User: A cysteine sits among hydrophobic side chains on a thioredoxin family protein from a Bacillota bacterium. What suits a nanobody at that site?

Target: MPHEEARQSDVLTLTTENFDELAVRSPIPVLVEFGAPWCADCRRLDAAVGALAVRYRGTVRFGRVDVEREPKLAVLCGAGGLPSVLLMQKGRMYAHVGGALPLPHYERLLDRLLSGKPAGGRE

Starting nanobody: EVQLVESGGGLVQAGGSLGLSCSASGLDFLFAYVGWYRQAPGKQREFVARITFTGTTKYADTVKGRFTISRDNAKNTVYLQMNSLKPEDTAVYYCSSELGNDEEYWGQGTLVTVSS

Predicted complex (target, then binder):
Amino acid sequence: MPHEEARQSDVLTLTTENFDELAVRSPIPVLVEFGAPWCADCRRLDAAVGALAVRYRGTVRFGRVDVEREPKLAVLCGAGGLPSVLLMQKGRMYAHVGGALPLPHYERLLDRLLSGKPAGGRE
Amino acid sequence: EVQLVESGGGLVQAGGSLGLSCSASGLDFLFAYVGWYRQAPGKQREFVARITFTGTTKYADTVKGRFTISRDNAKNTVYLQMNSLKPEDTAVYYCSSELGNDEEYWGQGTLVTVSS
Repeated sequence: MPHEEARQSDVLTLTTENFDELAVRSPIPVLVEFGAPWCADCRRLDAAVGALAVRYRGTVRFGRVDVEREPKLAVLCGAGGLPSVLLMQKGRMYAHVGGALPLPHYERLLDRLLSGKPAGGRE
Repeated sequence: EVQLVESGGGLVQAGGSLGLSCSASGLDFLFAYVGWYRQAPGKQREFVARITFTGTTKYADTVKGRFTISRDNAKNTVYLQMNSLKPEDTAVYYCSSELGNDEEYWGQGTLVTVSS
């Protein structure tokens, strides 16, 4: 069944070769999802990330790292368990979140990032 | 308040070796490009070596094969091992860090003197 809002190219495939250009040097904030094809929780997070990519199109860049294909990149970025999400801005880590959390959690983090607030500040 | 601090400079005989280090505070090197530049008296500053966060390196032709750049993210430190030193390597060596497209930082430099 076709989807109303196709999400191809909304979530970039990130690799060791393109991570610097697409994530570290991105002119806008970046959300990076770390996962693997065999990971059930990662598939749930994939759906949430797809929805986020549509909602924040143009204001946040979204990417996905397959940790089986890019194990060194996963280790360098501190992806200790699957799934995990890394939020970056101006080449700095803003937040690193383990597990597949509900969509509103990521929305709150992104909204705080875009408003210039710290990730770990009070609610 | 970002600070880059170089150390390890000094006087060494030609043919000798010297290791420099660059430590950062207020800045995590994790995603940074970190490089070494040098400036001899009366000369323009020149590129020596650079390392990316994935460990990819680049060297000036004049030092290739003699100098090795490396990083230790746990210590937030980048190193420059200089072997087979020549008098023309005499310079003030500067660590620089580039983070994203917006931020560039420099240390105060450390003097390396290579005598005949």

Advisor: The nanobody's three CDR loops face that patch and its charged rim. All structures and binding effects here are a model's estimates, not measurements. Numbering is sequential along each chain, and each design alters the reference, the best nanobody so far.

User: Do L to F at position 27 and F to E at 53 impair binding?

Advisor: Yes, predicted binding is severely impaired, with no reliable pose. L27 only grazes the target, but F53 in CDR2 rests against the target's F19, D20, V24 and L73. A carboxylate probably suits neither those hydrophobic residues nor the acidic D20.

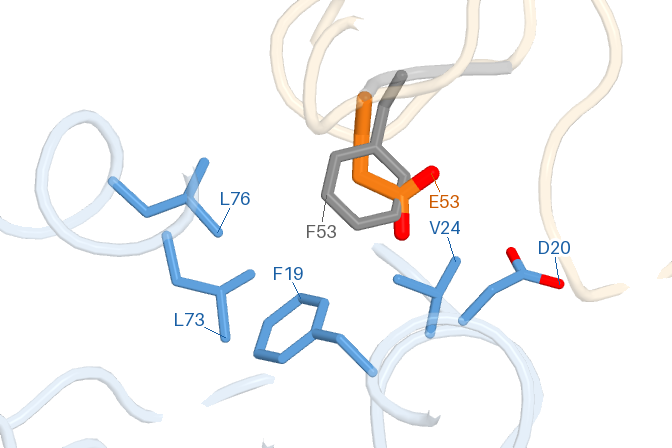
F to E at 53 near the target's F19 and D20, with the old side chain gray, the new orange and target residues blue. Dashes in these pictures mark polar contacts in a single prediction; the discussion ignores those that don't recur across predictions.

User: Should F to Y at 31 with F to G at 53 be avoided?

Advisor: Yes, predicted binding drops sharply, and placement is uncertain. F31 in CDR1 lies against the target's F19, V24, C77, L86, M88 and G91. Tyrosine may bury a hydroxyl there, while glycine removes the neighboring ring.

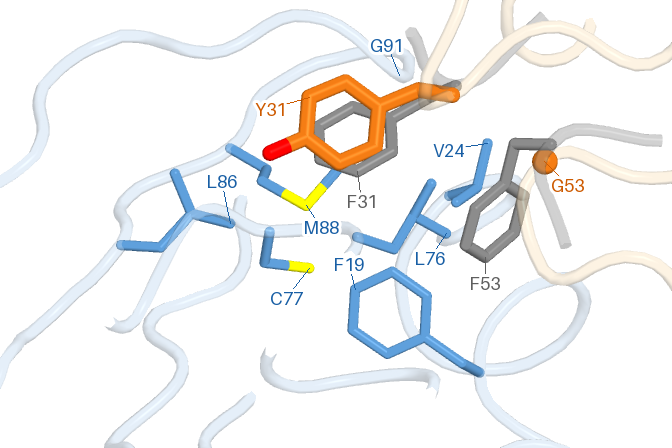
F to Y at 31 and F to G at 53 beside the target's F19, V24 and C77.

User: Do Y to W at 33 and F to I at 53 gain or lose affinity?

Advisor: The design loses much predicted affinity and lacks a credible pose. Tryptophan gives up the hydroxyl of Y33, which hydrogen-bonds to the target's D20, and branched isoleucine may fit poorly where a flat ring lies.

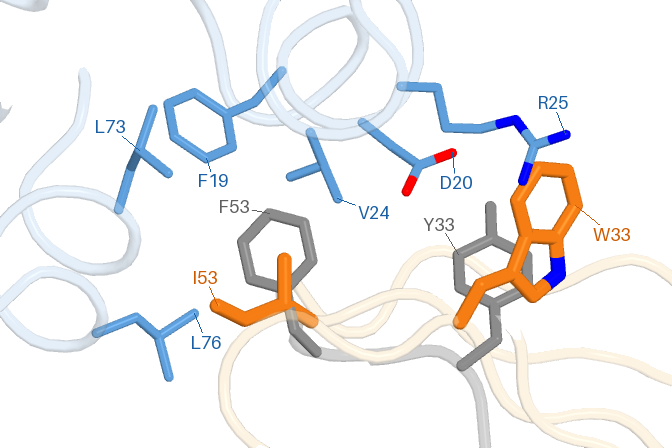
Y to W at 33 and F to I at 53 near the target's F19, D20 and R25.

User: Is Y to F at 33 with L to V at 99 worse than the reference?

Advisor: No, it is predicted to bind far better and becomes the reference. F33 loses the hydrogen bond to the target's D20 but adds V24 to its packing against D20 and R25. The nanobody's T52 and T54 now hydrogen-bond to D20, plausibly compensating. In CDR3, V99 keeps the target's R92 but leaves G91. Neither substitution can be credited alone.

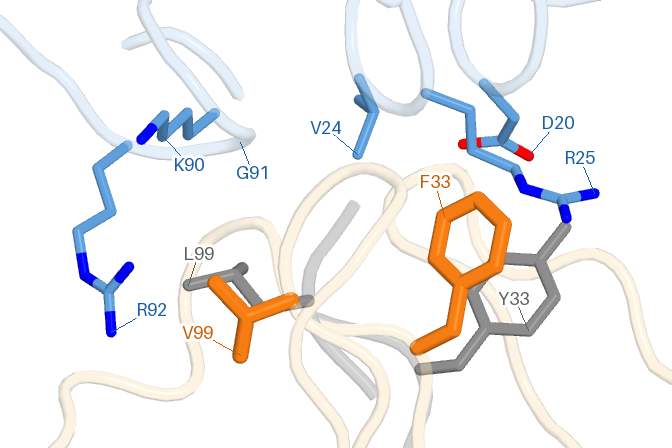
Y to F at 33 and L to V at 99 with the target's D20, V24 and R92.

User: F to S at 53 and E to L at 98: tighter, looser or the same?

Advisor: Much looser, by prediction. S53 hydrogen-bonds to the target's D20 but abandons the ring's contacts with F19, V24, L76 and C77. L98 forfeits a salt bridge to the target's R25.

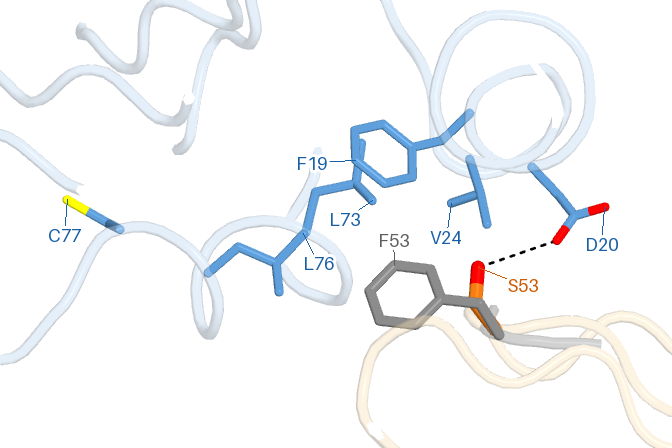
F to S at 53 among the target's F19, D20 and V24.

User: Do F to D at 33 and E to I at 103 weaken binding?

Advisor: Yes, greatly, in the model. D33 pairs with the target's R25 but puts negative charge near D20. The nanobody also loses two salt bridges, from E98 to R25 and from E103 to R92.

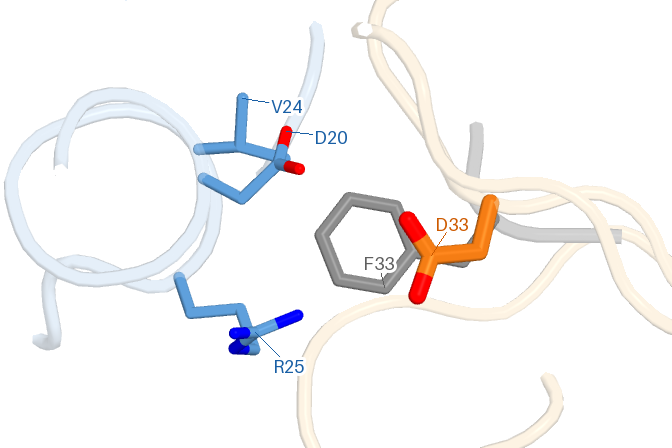
F to D at 33 beside the target's D20, V24 and R25.

User: Are E to S at 103 and Y to W at 105 best avoided?

Advisor: Yes, computed binding falls steeply. Short, neutral serine cannot keep the salt bridge to the target's R92, and W105, like the tyrosine, only brushes that arginine.

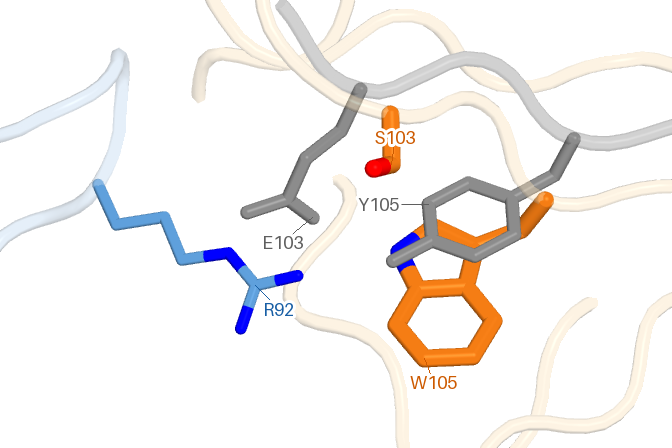
E to S at 103 and Y to W at 105 near the target's R92.

User: What happens to affinity with F to W at 31 and G to E at 55?

Advisor: The design gains predicted affinity, and both substitutions carry forward. W31 keeps the target's M88 and M93, trading V24 and R92 for C77 and L86, so the larger ring may fill the patch better. E55 adds a salt bridge to the target's K72, where glycine makes no lasting contact.

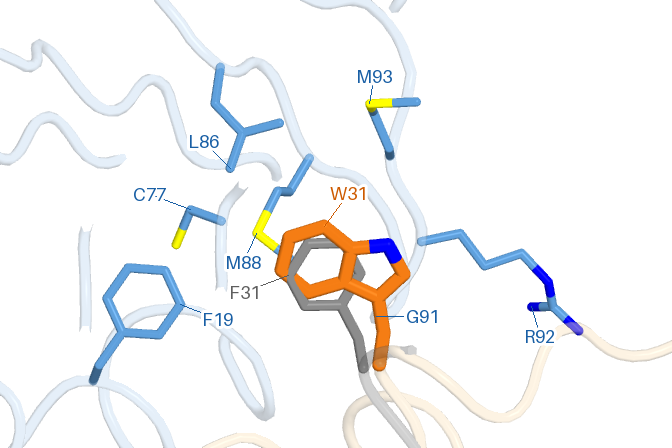
F to W at 31 against the target's C77, L86 and M88.

User: Does F to Y at 53 with N to F at 101 bind worse?

Advisor: Yes, far worse in the prediction, which settles on no pose. Tyrosine brings a hydroxyl toward the target's hydrophobic F19, V24, L76 and C77. N101 only skims the target's R25 and P27, where a ring might be crowded.

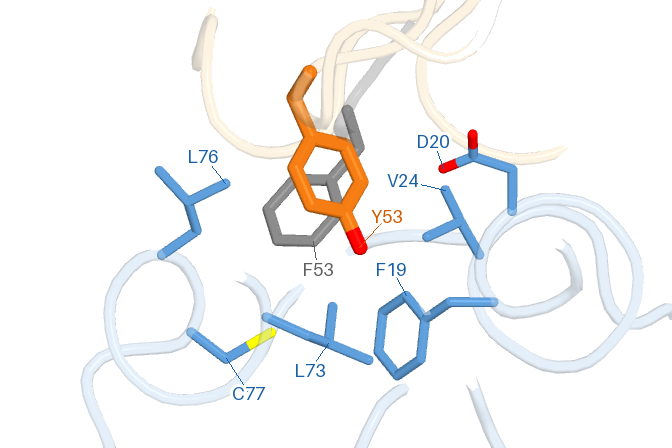
F to Y at 53 near the target's F19, L76 and C77.

User: What is the verdict on F to M at 53 and E to V at 55?

Advisor: Much looser binding is expected, with no dependable pose. Methionine is hydrophobic but lacks the ring's rigid face, and valine cannot pair with the target's K72.

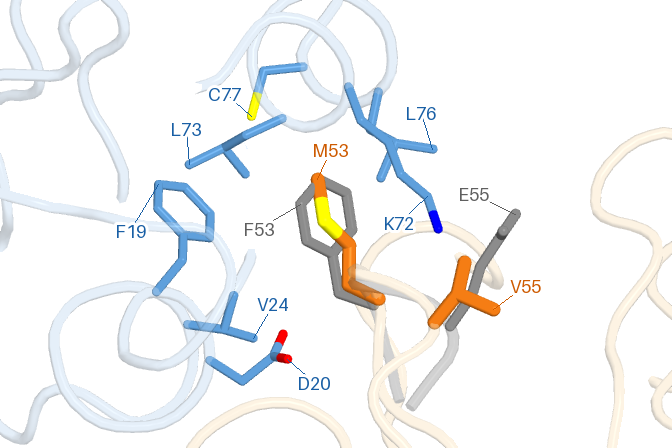
F to M at 53 and E to V at 55 near the target's F19 and K72.

User: Do T to I at 54 and E to Q at 103 harm binding?

Advisor: Yes, predicted binding suffers badly, and the pose is unresolved. T54 hydrogen-bonds to the target's D20 through both backbone and hydroxyl, and isoleucine lacks the hydroxyl. Glutamine keeps the shape of E103 without the charge that attracts the target's R92.

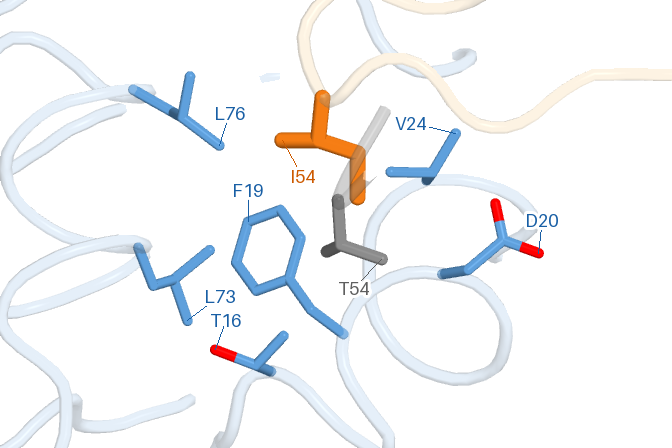
T to I at 54 near the target's T16 and D20.

User: Should a design avoid T to I at 56 with E to S at 98?

Advisor: Yes, modelled binding drops heavily, without a convincing pose. T56 hardly meets the target's D20, so losing the salt bridge from E98 to the target's R25 seems the likelier cause.

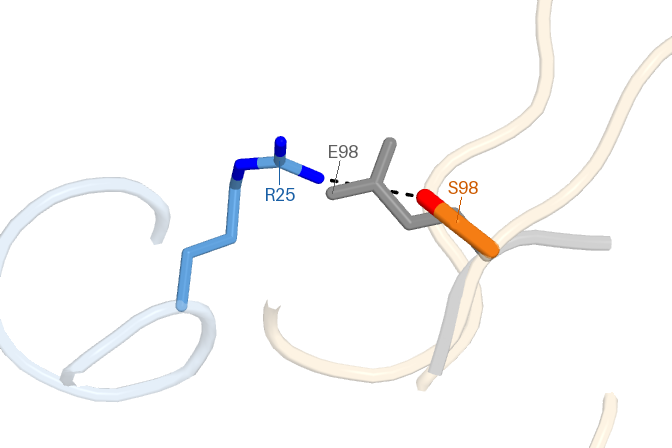
E to S at 98 beside the target's R25.

User: Is affinity gained or lost with E to Y at 103 and Y to N at 105?

Advisor: Predicted affinity is lost, though less drastically. Neither new side chain holds a target contact, and the salt bridge to R92 again disappears.

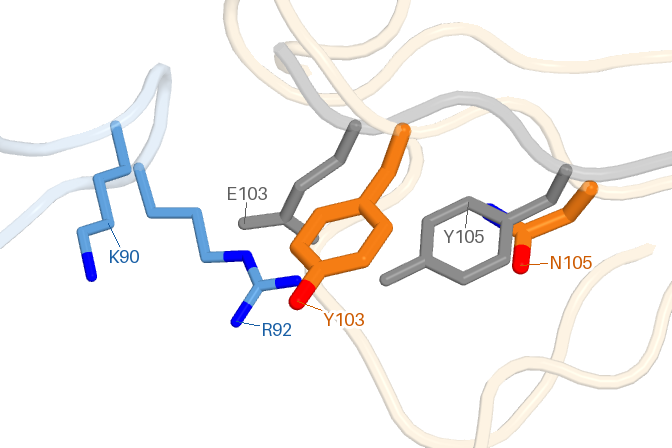
E to Y at 103 and Y to N at 105 near the target's K90 and R92.

User: Is E to P at 55 with G to M at 100 worse than the reference?

Advisor: Yes, it is predicted to be far worse, with no trustworthy pose. Proline removes the bridge to the target's K72 and constrains the backbone. G100 skirts the target's V24, R25, K90 and G91, perhaps leaving no room for methionine.

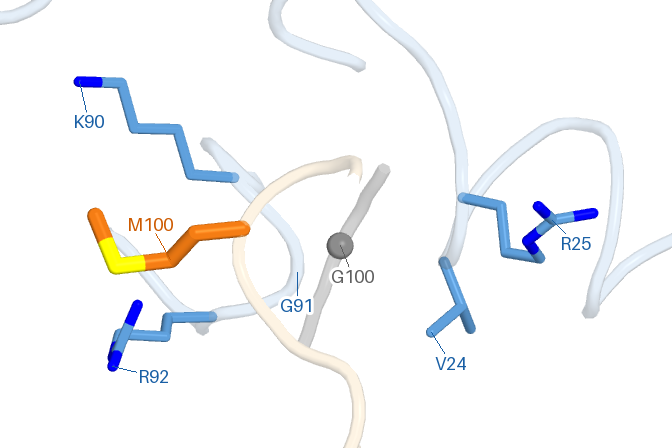
G to M at 100, overlaid on the reference's pose, near the target's R25, K90 and G91.

User: L to V at 30 and E to T at 104: tighter, looser or unchanged?

Advisor: Tighter, by prediction, making this the reference. V30 grazes the target's L76 as leucine does, and neither residue at 104 makes steady contact. The nanobody's W31 gains the target's F19 and V24 while leaving M93, but the substituted residues' own contacts do not explain the improvement.

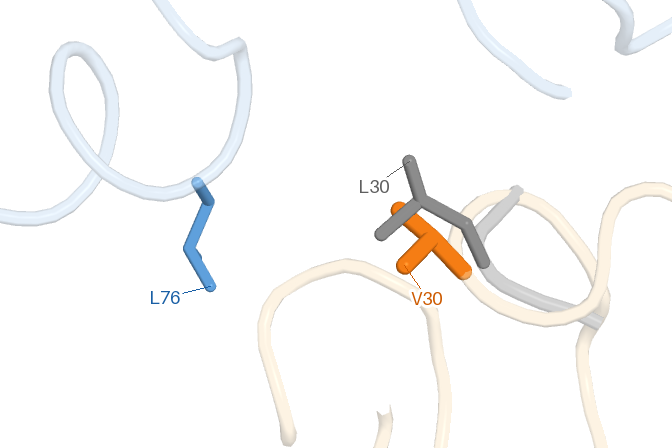
L to V at 30 beside the target's L76.

User: Do F to Y at 33 and G to W at 100 impair binding?

Advisor: Yes, predicted binding is strongly impaired, and no clear pose emerges. Y33 restores a hydroxyl near the target's D20, now engaged by T52 and T54. Tryptophan, like methionine, may crowd the space around position 100.

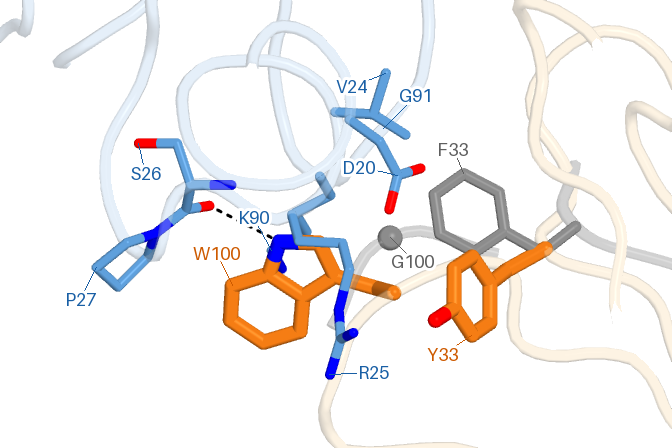
F to Y at 33 and G to W at 100 near the target's D20, R25 and K90.

User: Which design is best overall?

Advisor: The one carrying V30, W31, F33, E55, V99 and T104, predicted to bind far better than the start, with a confidently modelled interface.

Final nanobody: EVQLVESGGGLVQAGGSLGLSCSASGLDFVWAFVGWYRQAPGKQREFVARITFTETTKYADTVKGRFTISRDNAKNTVYLQMNSLKPEDTAVYYCSSEVGNDETYWGQGTLVTVSS

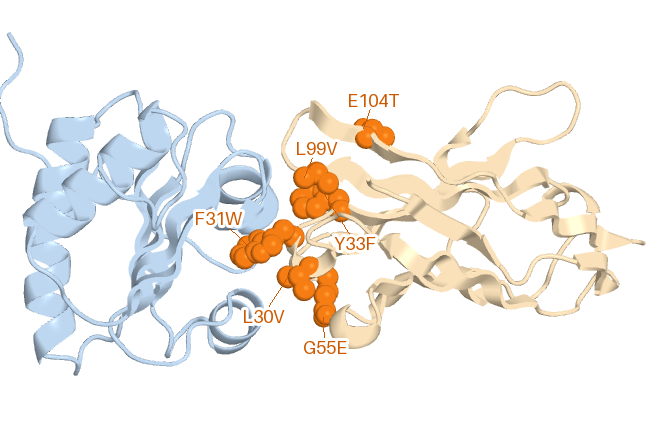
The final complex, with the target pale blue, the nanobody pale orange and substituted side chains as orange spheres.

User: What does this target want from a binder?

Advisor: The predictions favor an aromatic core, with W31, F33 and F53 covering the target's F19, V24, L76, C77, L86 and M88. Around it, they favor threonine hydroxyls at 52 and 54 for the target's D20, and glutamates at 55, 98 and 103 for its K72, R25 and R92.

They disfavor replacing F53, removing those glutamates, placing an acid at 33 or adding bulk at 100. Because substitutions come in pairs, each single-position preference remains an inference.